The starting design was a 65-residue minibinder with two helices, modelled against a STAS/SEC14 domain-containing protein from Gammaproteobacteria. Its first helix lay between the target's helices and reached the strands beneath them, while the second made more peripheral contacts. Every structure here was predicted, and every statement about binding derives from those predictions, with nothing measured.

Target sequence: MPVKTVIDIEKNLVTHTINGGFGLVDIEPAWRAMLVDPKFQAGMNVLWDFRLGMQTSSFSADDMRHIVSMTAEHIKQRGAEYKLALLAPRDLYFGLSRMFEAYGDEIPIKIHAFRSMQEALDWLKE

Starting design: MSEAVQQALFFAGLLLWFFFEQELSRAYKKGNEDSIKEKAEKLADKAEDLFEDLKEEFEEEEEEN

This is the structural model for those sequences.
Amino acid sequence: MPVKTVIDIEKNLVTHTINGGFGLVDIEPAWRAMLVDPKFQAGMNVLWDFRLGMQTSSFSADDMRHIVSMTAEHIKQRGAEYKLALLAPRDLYFGLSRMFEAYGDEIPIKIHAFRSMQEALDWLKE
Amino acid sequence: MSEAVQQALFFAGLLLWFFFEQELSRAYKKGNEDSIKEKAEKLADKAEDLFEDLKEEFEEEEEEN
Repeated sequence: MPVKTVIDIEKNLVTHTINGGFGLVDIEPAWRAMLVDPKFQAGMNVLWDFRLGMQTSSFSADDMRHIVSMTAEHIKQRGAEYKLALLAPRDLYFGLSRMFEAYGDEIPIKIHAFRSMQEALDWLKE
Repeated sequence: MSEAVQQALFFAGLLLWFFFEQELSRAYKKGNEDSIKEKAEKLADKAEDLFEDLKEEFEEEEEEN
């Protein structure tokens, strides 16, 4: 319910827009539902727009194990070589900074966070 | 833990998921299905450990004031 997904074949892009309270219980089903949508094609780029979202639950270590395992089970359907853009509230920007500082320096990254939709869309076209 | 820190930690967890999604995507492109399962188990262990380390860092920082 808090996640709306739009798949645009001409832009090769899946956009998930979050409005209101959300948690992993909303995000994981949206990711899974994308895979079975008739418009979805393996390897499509994705944008997650969290600007109007308010997190209502916490992430646990068990959640991390679960979500990585679930992702591996479906990675064939998801595909490869895609970009992932995040539009984030201000608090996400702080958390991103800490995460990249601590753990992200050596991973080749097709993931970027943006403050504006236009910047995200421009990057996704490249 | 404050609400701001909890929200930052939650989004850090989402980022870790998305990083490992990209790692699994690369493994799929290169490997067979058995290789992906083995890599997924190692990545799940790593993701769990990294998230706990990050959580401890946030909790430590908040307590120090």

The binder's first helix presented a largely hydrophobic stretch from Phe10 to Phe20, followed by Glu21 and Gln22, which made hydrogen bonds to the target. On its second helix, Asp45 and Glu48 paired with target Arg65, and Glu57 and Glu61 with target Arg98. Substitutions below are always in the binder. Each variant was built on and compared with the baseline, the best design up to that point.

Leu24→Ile/Tyr28→Gln/Leu50→Ile scored level with the baseline. Binder Ile24 kept the leucine's contacts with target Thr71, Ala72 and Ile75, and binder Ile50 stayed against target Tyr103. Binder Gln28 still reached target Lys76 but no longer Ile75, suggesting that the aromatic ring was dispensable there. The baseline was unchanged.

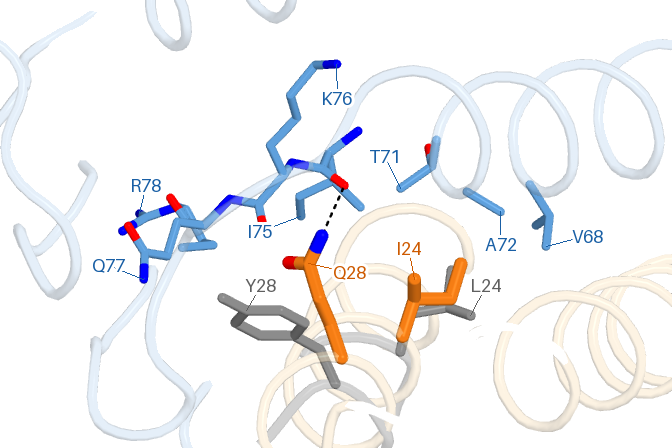
Leu24→Ile and Tyr28→Gln near target Thr71, Ala72, Ile75 and Lys76, with old side chains in gray, new ones in orange and target residues in blue. Here and below, any dashes link polar atoms that lie close in one sampled model; only those that persist from model to model count as bonds in the text.

Gln7→Glu/Leu24→Ile/Asp53→Val made no appreciable difference in silico. Binder Glu7 formed a salt bridge with target Arg90, where the glutamine had only grazed the surface. Binder Ile24 again packed as leucine had, and Val53 had no lasting contact with the target. The added charge pair brought no net benefit, and the variant was set aside.

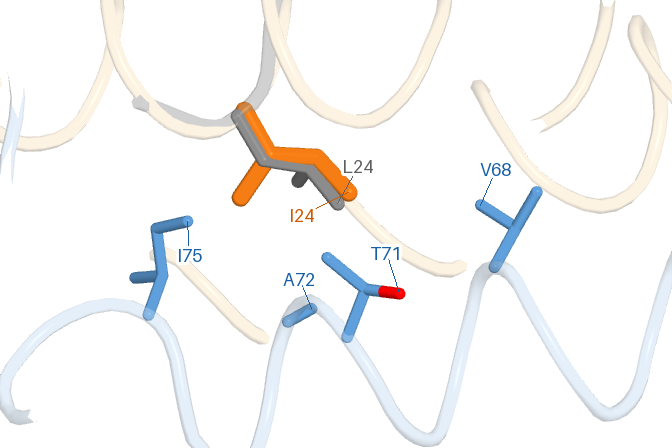
Leu24→Ile beside target Val68, Thr71, Ala72 and Ile75.

Glu21→Arg/Leu24→Met/Phe58→Leu scored far below the baseline. Binder Glu21 had hydrogen-bonded to target Trp31 and Tyr82 and formed a salt bridge with Arg78. Arginine lost these interactions and brought a positive charge to a site that already had one. Binder Met24 kept the leucine's partners, while Leu58 lost contact with target Arg98. The broken polar network was the likeliest cause, although it was not tested alone.

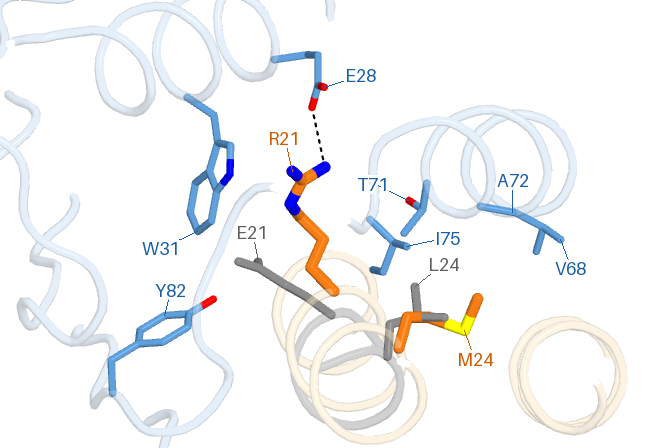
Glu21→Arg and Leu24→Met with target Trp31, Thr71, Ile75 and Tyr82.

Leu50→Ile on its own left the prediction essentially unmoved. Both isomers rested on target Tyr103, so this second-helix position appeared indifferent to where the side chain branched. Binder Gln22 picked up a hydrogen bond to the backbone of target Lys110, but the starting design remained the baseline.

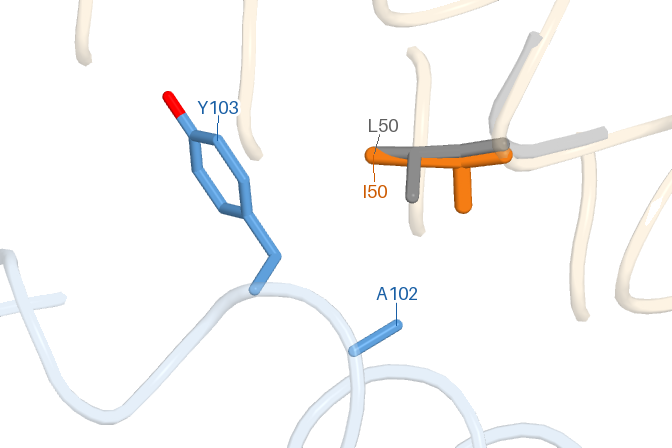
Leu50→Ile next to target Ala102 and Tyr103.

With Ala8→Leu, the design scored about the same as the baseline. Near the start of the binder's first helix, alanine had touched target Phe94, whereas the longer leucine met Leu92, Gly95 and Leu96. Elsewhere, binder Leu16 lost target Met99 and binder Phe18 lost target Leu86, so the extra bulk may simply have redistributed the packing.

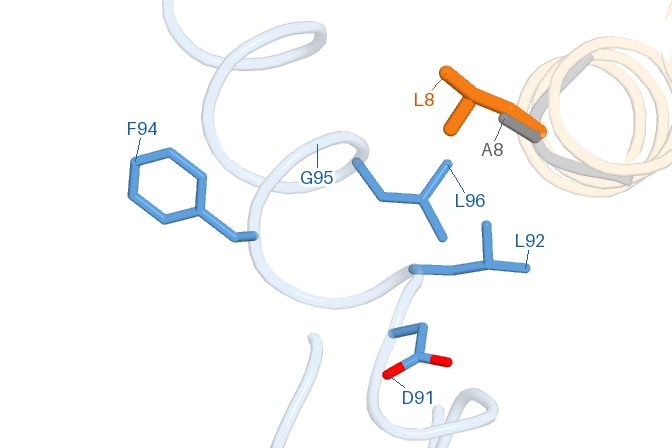
Ala8→Leu among target Leu92, Phe94, Gly95 and Leu96.

Phe19→Ala produced neither a predicted gain nor a loss. The binder's phenylalanine had packed against target Met99, Ile107 and Ile111, while alanine touched only Tyr103, which binder Leu16 now also reached. That so large a ring could be removed suggested that it contributed little overall, or that neighbouring contacts compensated.

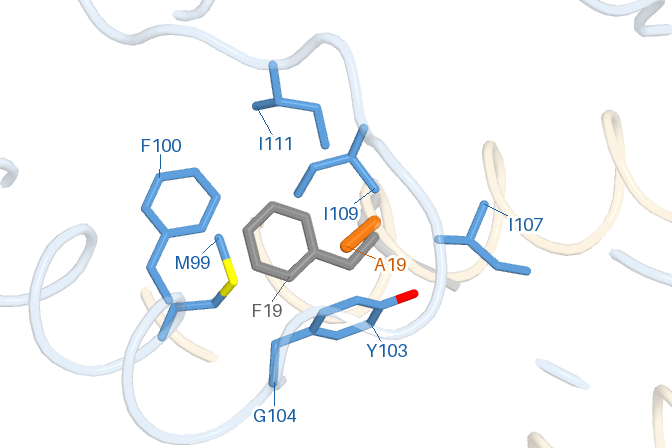
Phe19→Ala with target Met99, Tyr103, Ile107 and Ile111.

Leu15→Phe performed on a par with the baseline in silico. The binder's leucine had sat against target Leu86, Leu96 and Met99, and the ring reached Phe100 and Ile111 instead. One set of hydrophobic partners was exchanged for another, and the substitution was not kept.

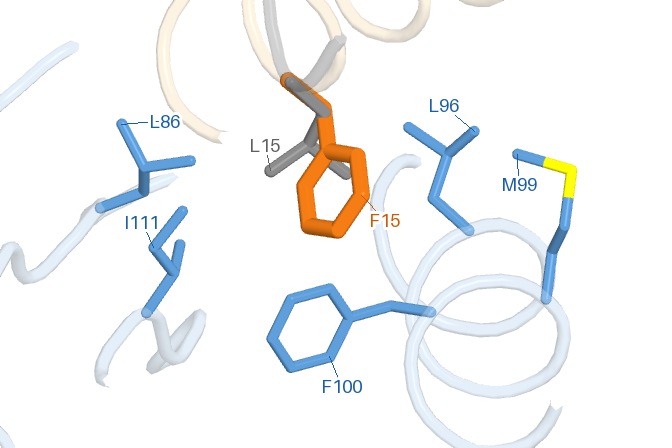
Leu15→Phe among target Leu86, Leu96, Met99, Phe100 and Ile111.

For Phe19→Tyr, the predicted outcome was a tie. The tyrosine left the phenylalanine's partners for target Ile109, and its hydroxyl found no hydrogen bond to the target. Binder Leu15 and Leu16 both lost target Met99, while binder Ala12 gained target Phe100. This region seemed able to repack at little cost.

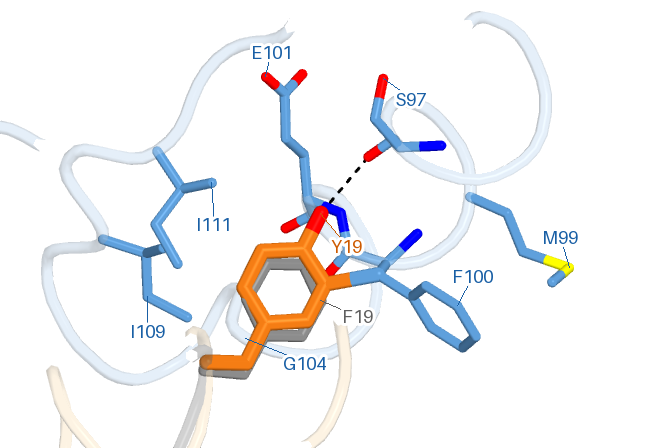
Phe19→Tyr near target Met99, Phe100, Ile109 and Ile111.

Leu14→Asp/Phe18→Leu/Phe51→Tyr brought a large predicted loss. Binder Leu14 had packed on target Phe50 and Phe59, and aspartate placed a charge against the nonpolar Ile27 and Phe59. Binder Leu18 still reached target Trp48 and Leu84, but Tyr51 made only glancing contact, and binder Phe10 lost much of its packing. Burying a carboxylate without a partner is costly and was the most plausible explanation, though the other substitutions may have contributed.

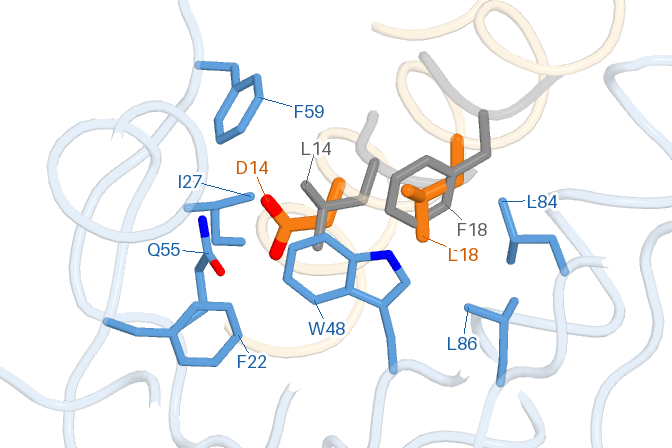
Leu14→Asp and Phe18→Leu with target Ile27, Trp48, Phe59, Leu84 and Leu86.

Phe18→His scored much like the baseline. The binder's phenylalanine had lain on target strand residues Trp48, Leu84 and Leu86. Histidine kept Leu84, reached Ile111 and hydrogen-bonded to Tyr82, which may have offset the lost hydrophobic packing. It was not carried forward.

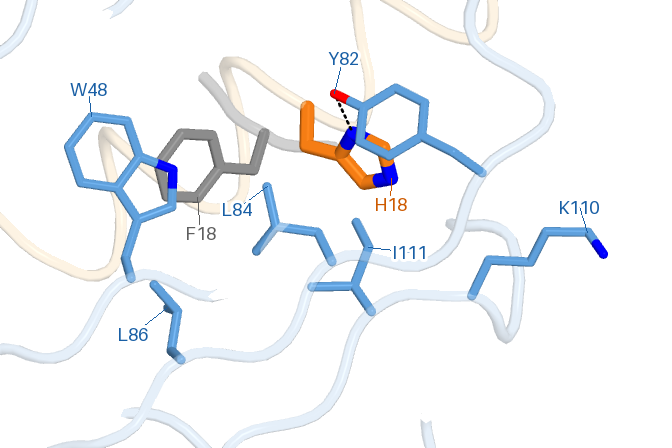
Phe18→His beside target Trp48, Tyr82, Leu84, Leu86 and Ile111.

Leu24→Asn underperformed the baseline in silico. The asparagine hydrogen-bonded to target Thr71 and the backbone of Val68 and still touched Ala72, but it gave up Ile75. Leucine, isoleucine and methionine had all reached that residue. With only one substitution involved, the result suggested that nonpolar cover of this target helix was worth more than new hydrogen bonds.

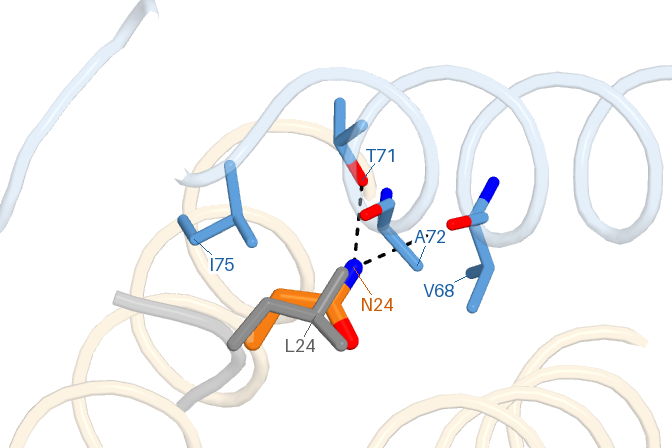
Leu24→Asn against target Val68, Thr71, Ala72 and Ile75.

Phe18→Ile/Gln22→Phe/Tyr28→Gln gave a predicted loss. Binder Ile18 packed on target Leu84 and Ile111 but no longer on Trp48 or Leu86. Binder Phe22 touched target Pro108 and could not replace the glutamine's hydrogen bond to the backbone of Tyr82. Binder Gln28 kept both of the tyrosine's partners and had been tolerated earlier, which pointed to position 18, position 22 or both.

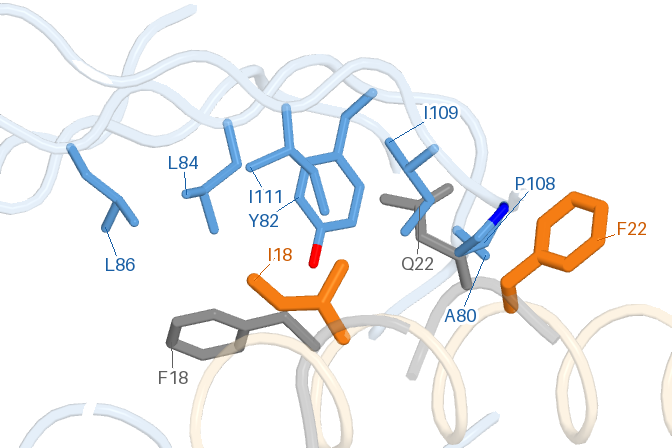
Phe18→Ile and Gln22→Phe near target Tyr82, Leu84, Leu86, Pro108 and Ile111.

Phe19→Ile/Ser25→Ala/Glu63→Ala scored above the baseline. Binder Ile19 kept target Ile111 and exchanged Met99 and Ile107 for Tyr103 and Ile109. Binder Ala25 gave up the serine's hydrogen bond to the backbone of target Gly79 but packed on Ile75 as well as Ala80. Position 63 made no persistent contact in either form. A better nonpolar fit, or alanine's preference for helices, could have helped, but no substitution could be credited individually. All three entered the new baseline.

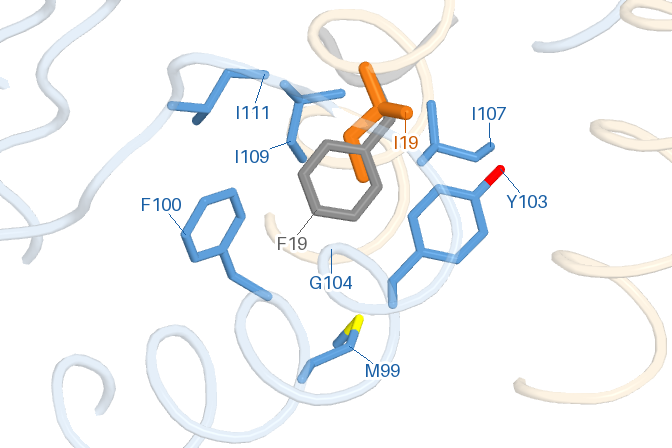
Phe19→Ile with target Met99, Tyr103, Ile107, Ile109 and Ile111.

Phe18→Tyr/Phe20→Met/Leu43→Arg matched this new baseline in silico. Binder Tyr18 moved away from target Trp48 and Leu86 toward Lys110 and Ile111 and hydrogen-bonded to the backbone of Tyr82, a trade resembling the histidine's. Binder Met20 kept target Val68 but lost Tyr103, and position 43 only brushed Val68 with either side chain. None was retained.

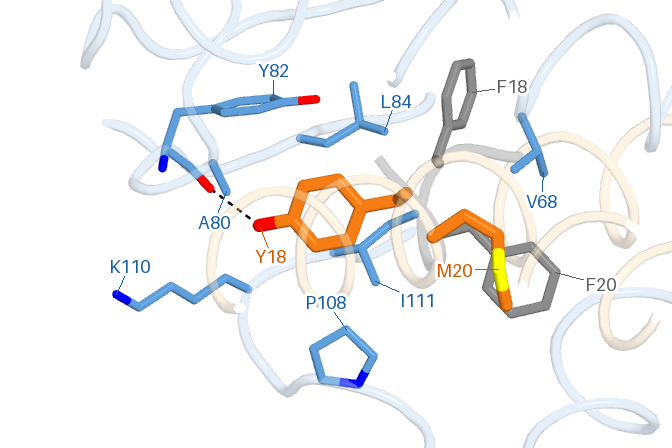
Phe18→Tyr and Phe20→Met near target Val68, Tyr82, Leu84, Lys110 and Ile111.

Phe58→Leu had no clear effect on the prediction. In this baseline, neither side chain held a stable contact with the target from its place late in the binder's second helix. That made this substitution a less likely cause of the earlier large loss that also involved Glu21→Arg, although the background differed.

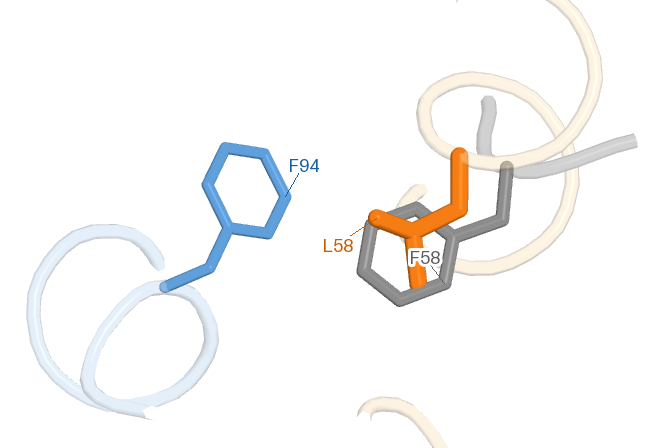
Phe58→Leu shown with target Phe94.

Gly13→Phe/Glu21→Phe/Leu50→Tyr fell far below the baseline in silico. Binder Phe21 packed on target Thr71, Ile75, Arg78 and Tyr82 but could supply neither the glutamate's hydrogen bonds nor its salt bridge. Binder Phe13 pushed a ring among target Leu24, Phe59, Met64 and Ile67, where glycine had made almost no contact, and binder Tyr50 stayed on target Tyr103. Losing Glu21 was again a likely cause, with crowding at position 13 another possibility.

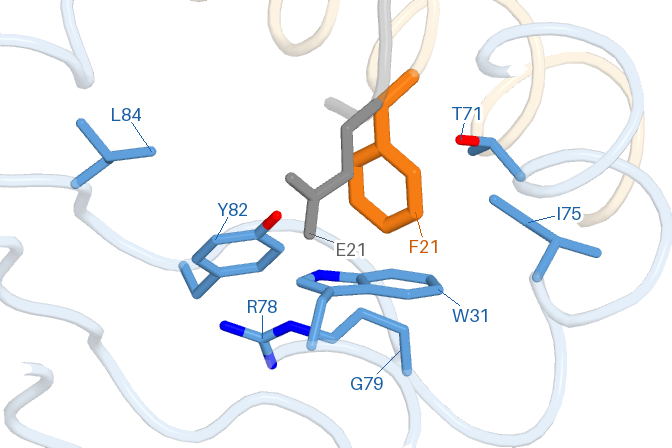
Glu21→Phe among target Trp31, Thr71, Ile75, Arg78 and Tyr82.

Phe20→Ala outperformed the baseline in silico. Alanine kept the contact with target Val68 and dropped that with Tyr103. Binder Ile19 gained target Phe100, binder Glu21 added packing on target Arg78, and binder Glu48 no longer sat close to the like-charged target Asp62. Removing bulk may have let the helices settle better, which would fit the absence of a gain in the variant with the still sizeable Met20. This design became the baseline.

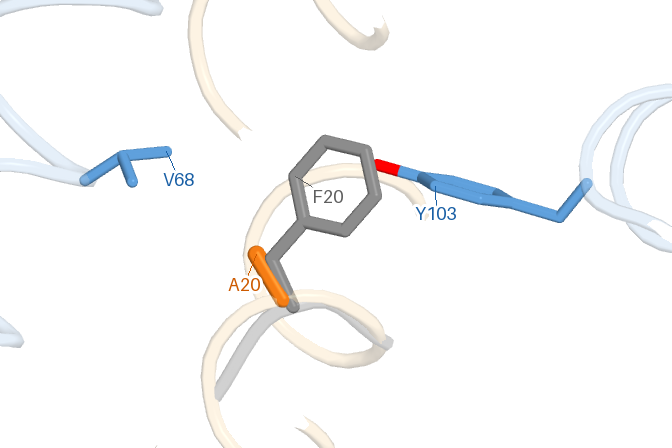
Phe20→Ala beside target Val68 and Tyr103.

Gln7→Glu/Leu14→Phe/Lys55→Glu scored below the baseline. Binder Phe14 reached target Trp48, Leu84 and Leu86, the usual partners of binder Phe18, which lost Trp48 and Leu86 and shifted toward Tyr82 and Ile111. Binder Glu7 again paired with target Arg90, and position 55 stayed clear of the target. Since Glu7 had been tolerated before, competition between the two rings was a reasonable but unproven explanation. The variant was dropped.

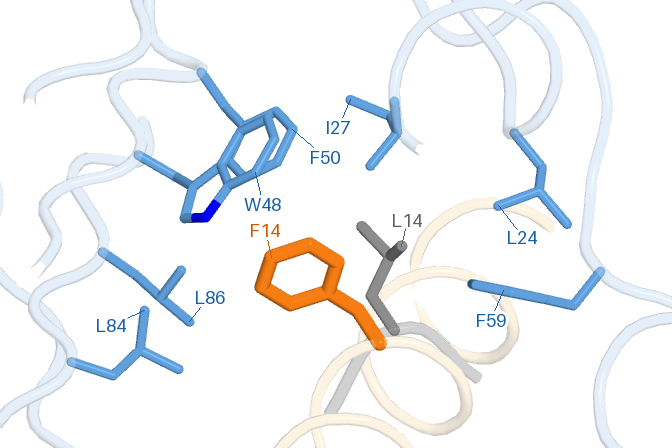
Leu14→Phe among target Ile27, Trp48, Phe50, Phe59, Leu84 and Leu86.

The best design overall carried Phe19→Ile/Phe20→Ala/Ser25→Ala/Glu63→Ala. It scored above the starting design, and its interface was predicted with confidence.

Final design: MSEAVQQALFFAGLLLWFIAEQELARAYKKGNEDSIKEKAEKLADKAEDLFEDLKEEFEEEEAEN

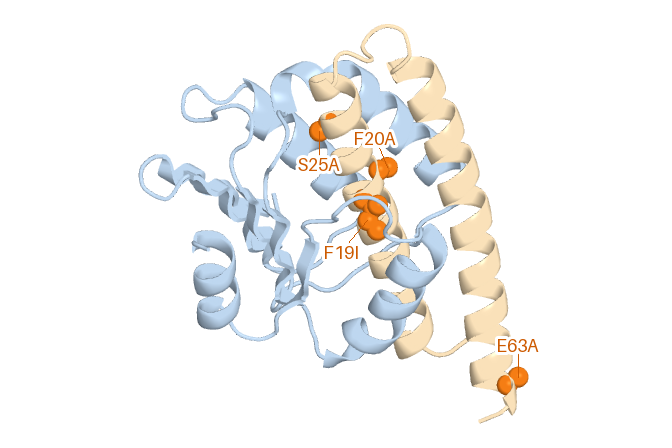
The whole final complex, with the target in pale blue, the binder in pale orange and side chains that differ from the start as orange spheres.

For this target, the predictions favored a hydrophobic helix with a few well-placed polar groups. Binder Phe10, Phe11, Leu14, Leu15, Trp17 and Phe18 formed the core, although Phe10, Phe11 and Trp17 were never varied. Glu21 appeared to be the main polar anchor, meeting target Trp31, Arg78 and Tyr82, and both variants that replaced it, each with other substitutions, showed large predicted losses. Gln22 added hydrogen bonds to the target backbone, while acidic residues on the second helix paired with target Arg65 and Arg98.

Elsewhere on the binder, the predictions favored leucine at 14, leucine or isoleucine at 24 against target Ile75, and a small side chain at 20, where alanine gave the only gain traceable to a single substitution. Position 18 accepted phenylalanine, histidine or tyrosine. Ile19 and Ala25 were favored only as part of a group, and positions 8, 15, 19, 50 and 58 tolerated change. The predictions argued against asparagine at 24 and, less directly, against replacing Glu21, burying a charge at 14 or adding rings at 13, 14 or 22. Extra contacts or hydrogen bonds alone did not reliably bring a predicted gain.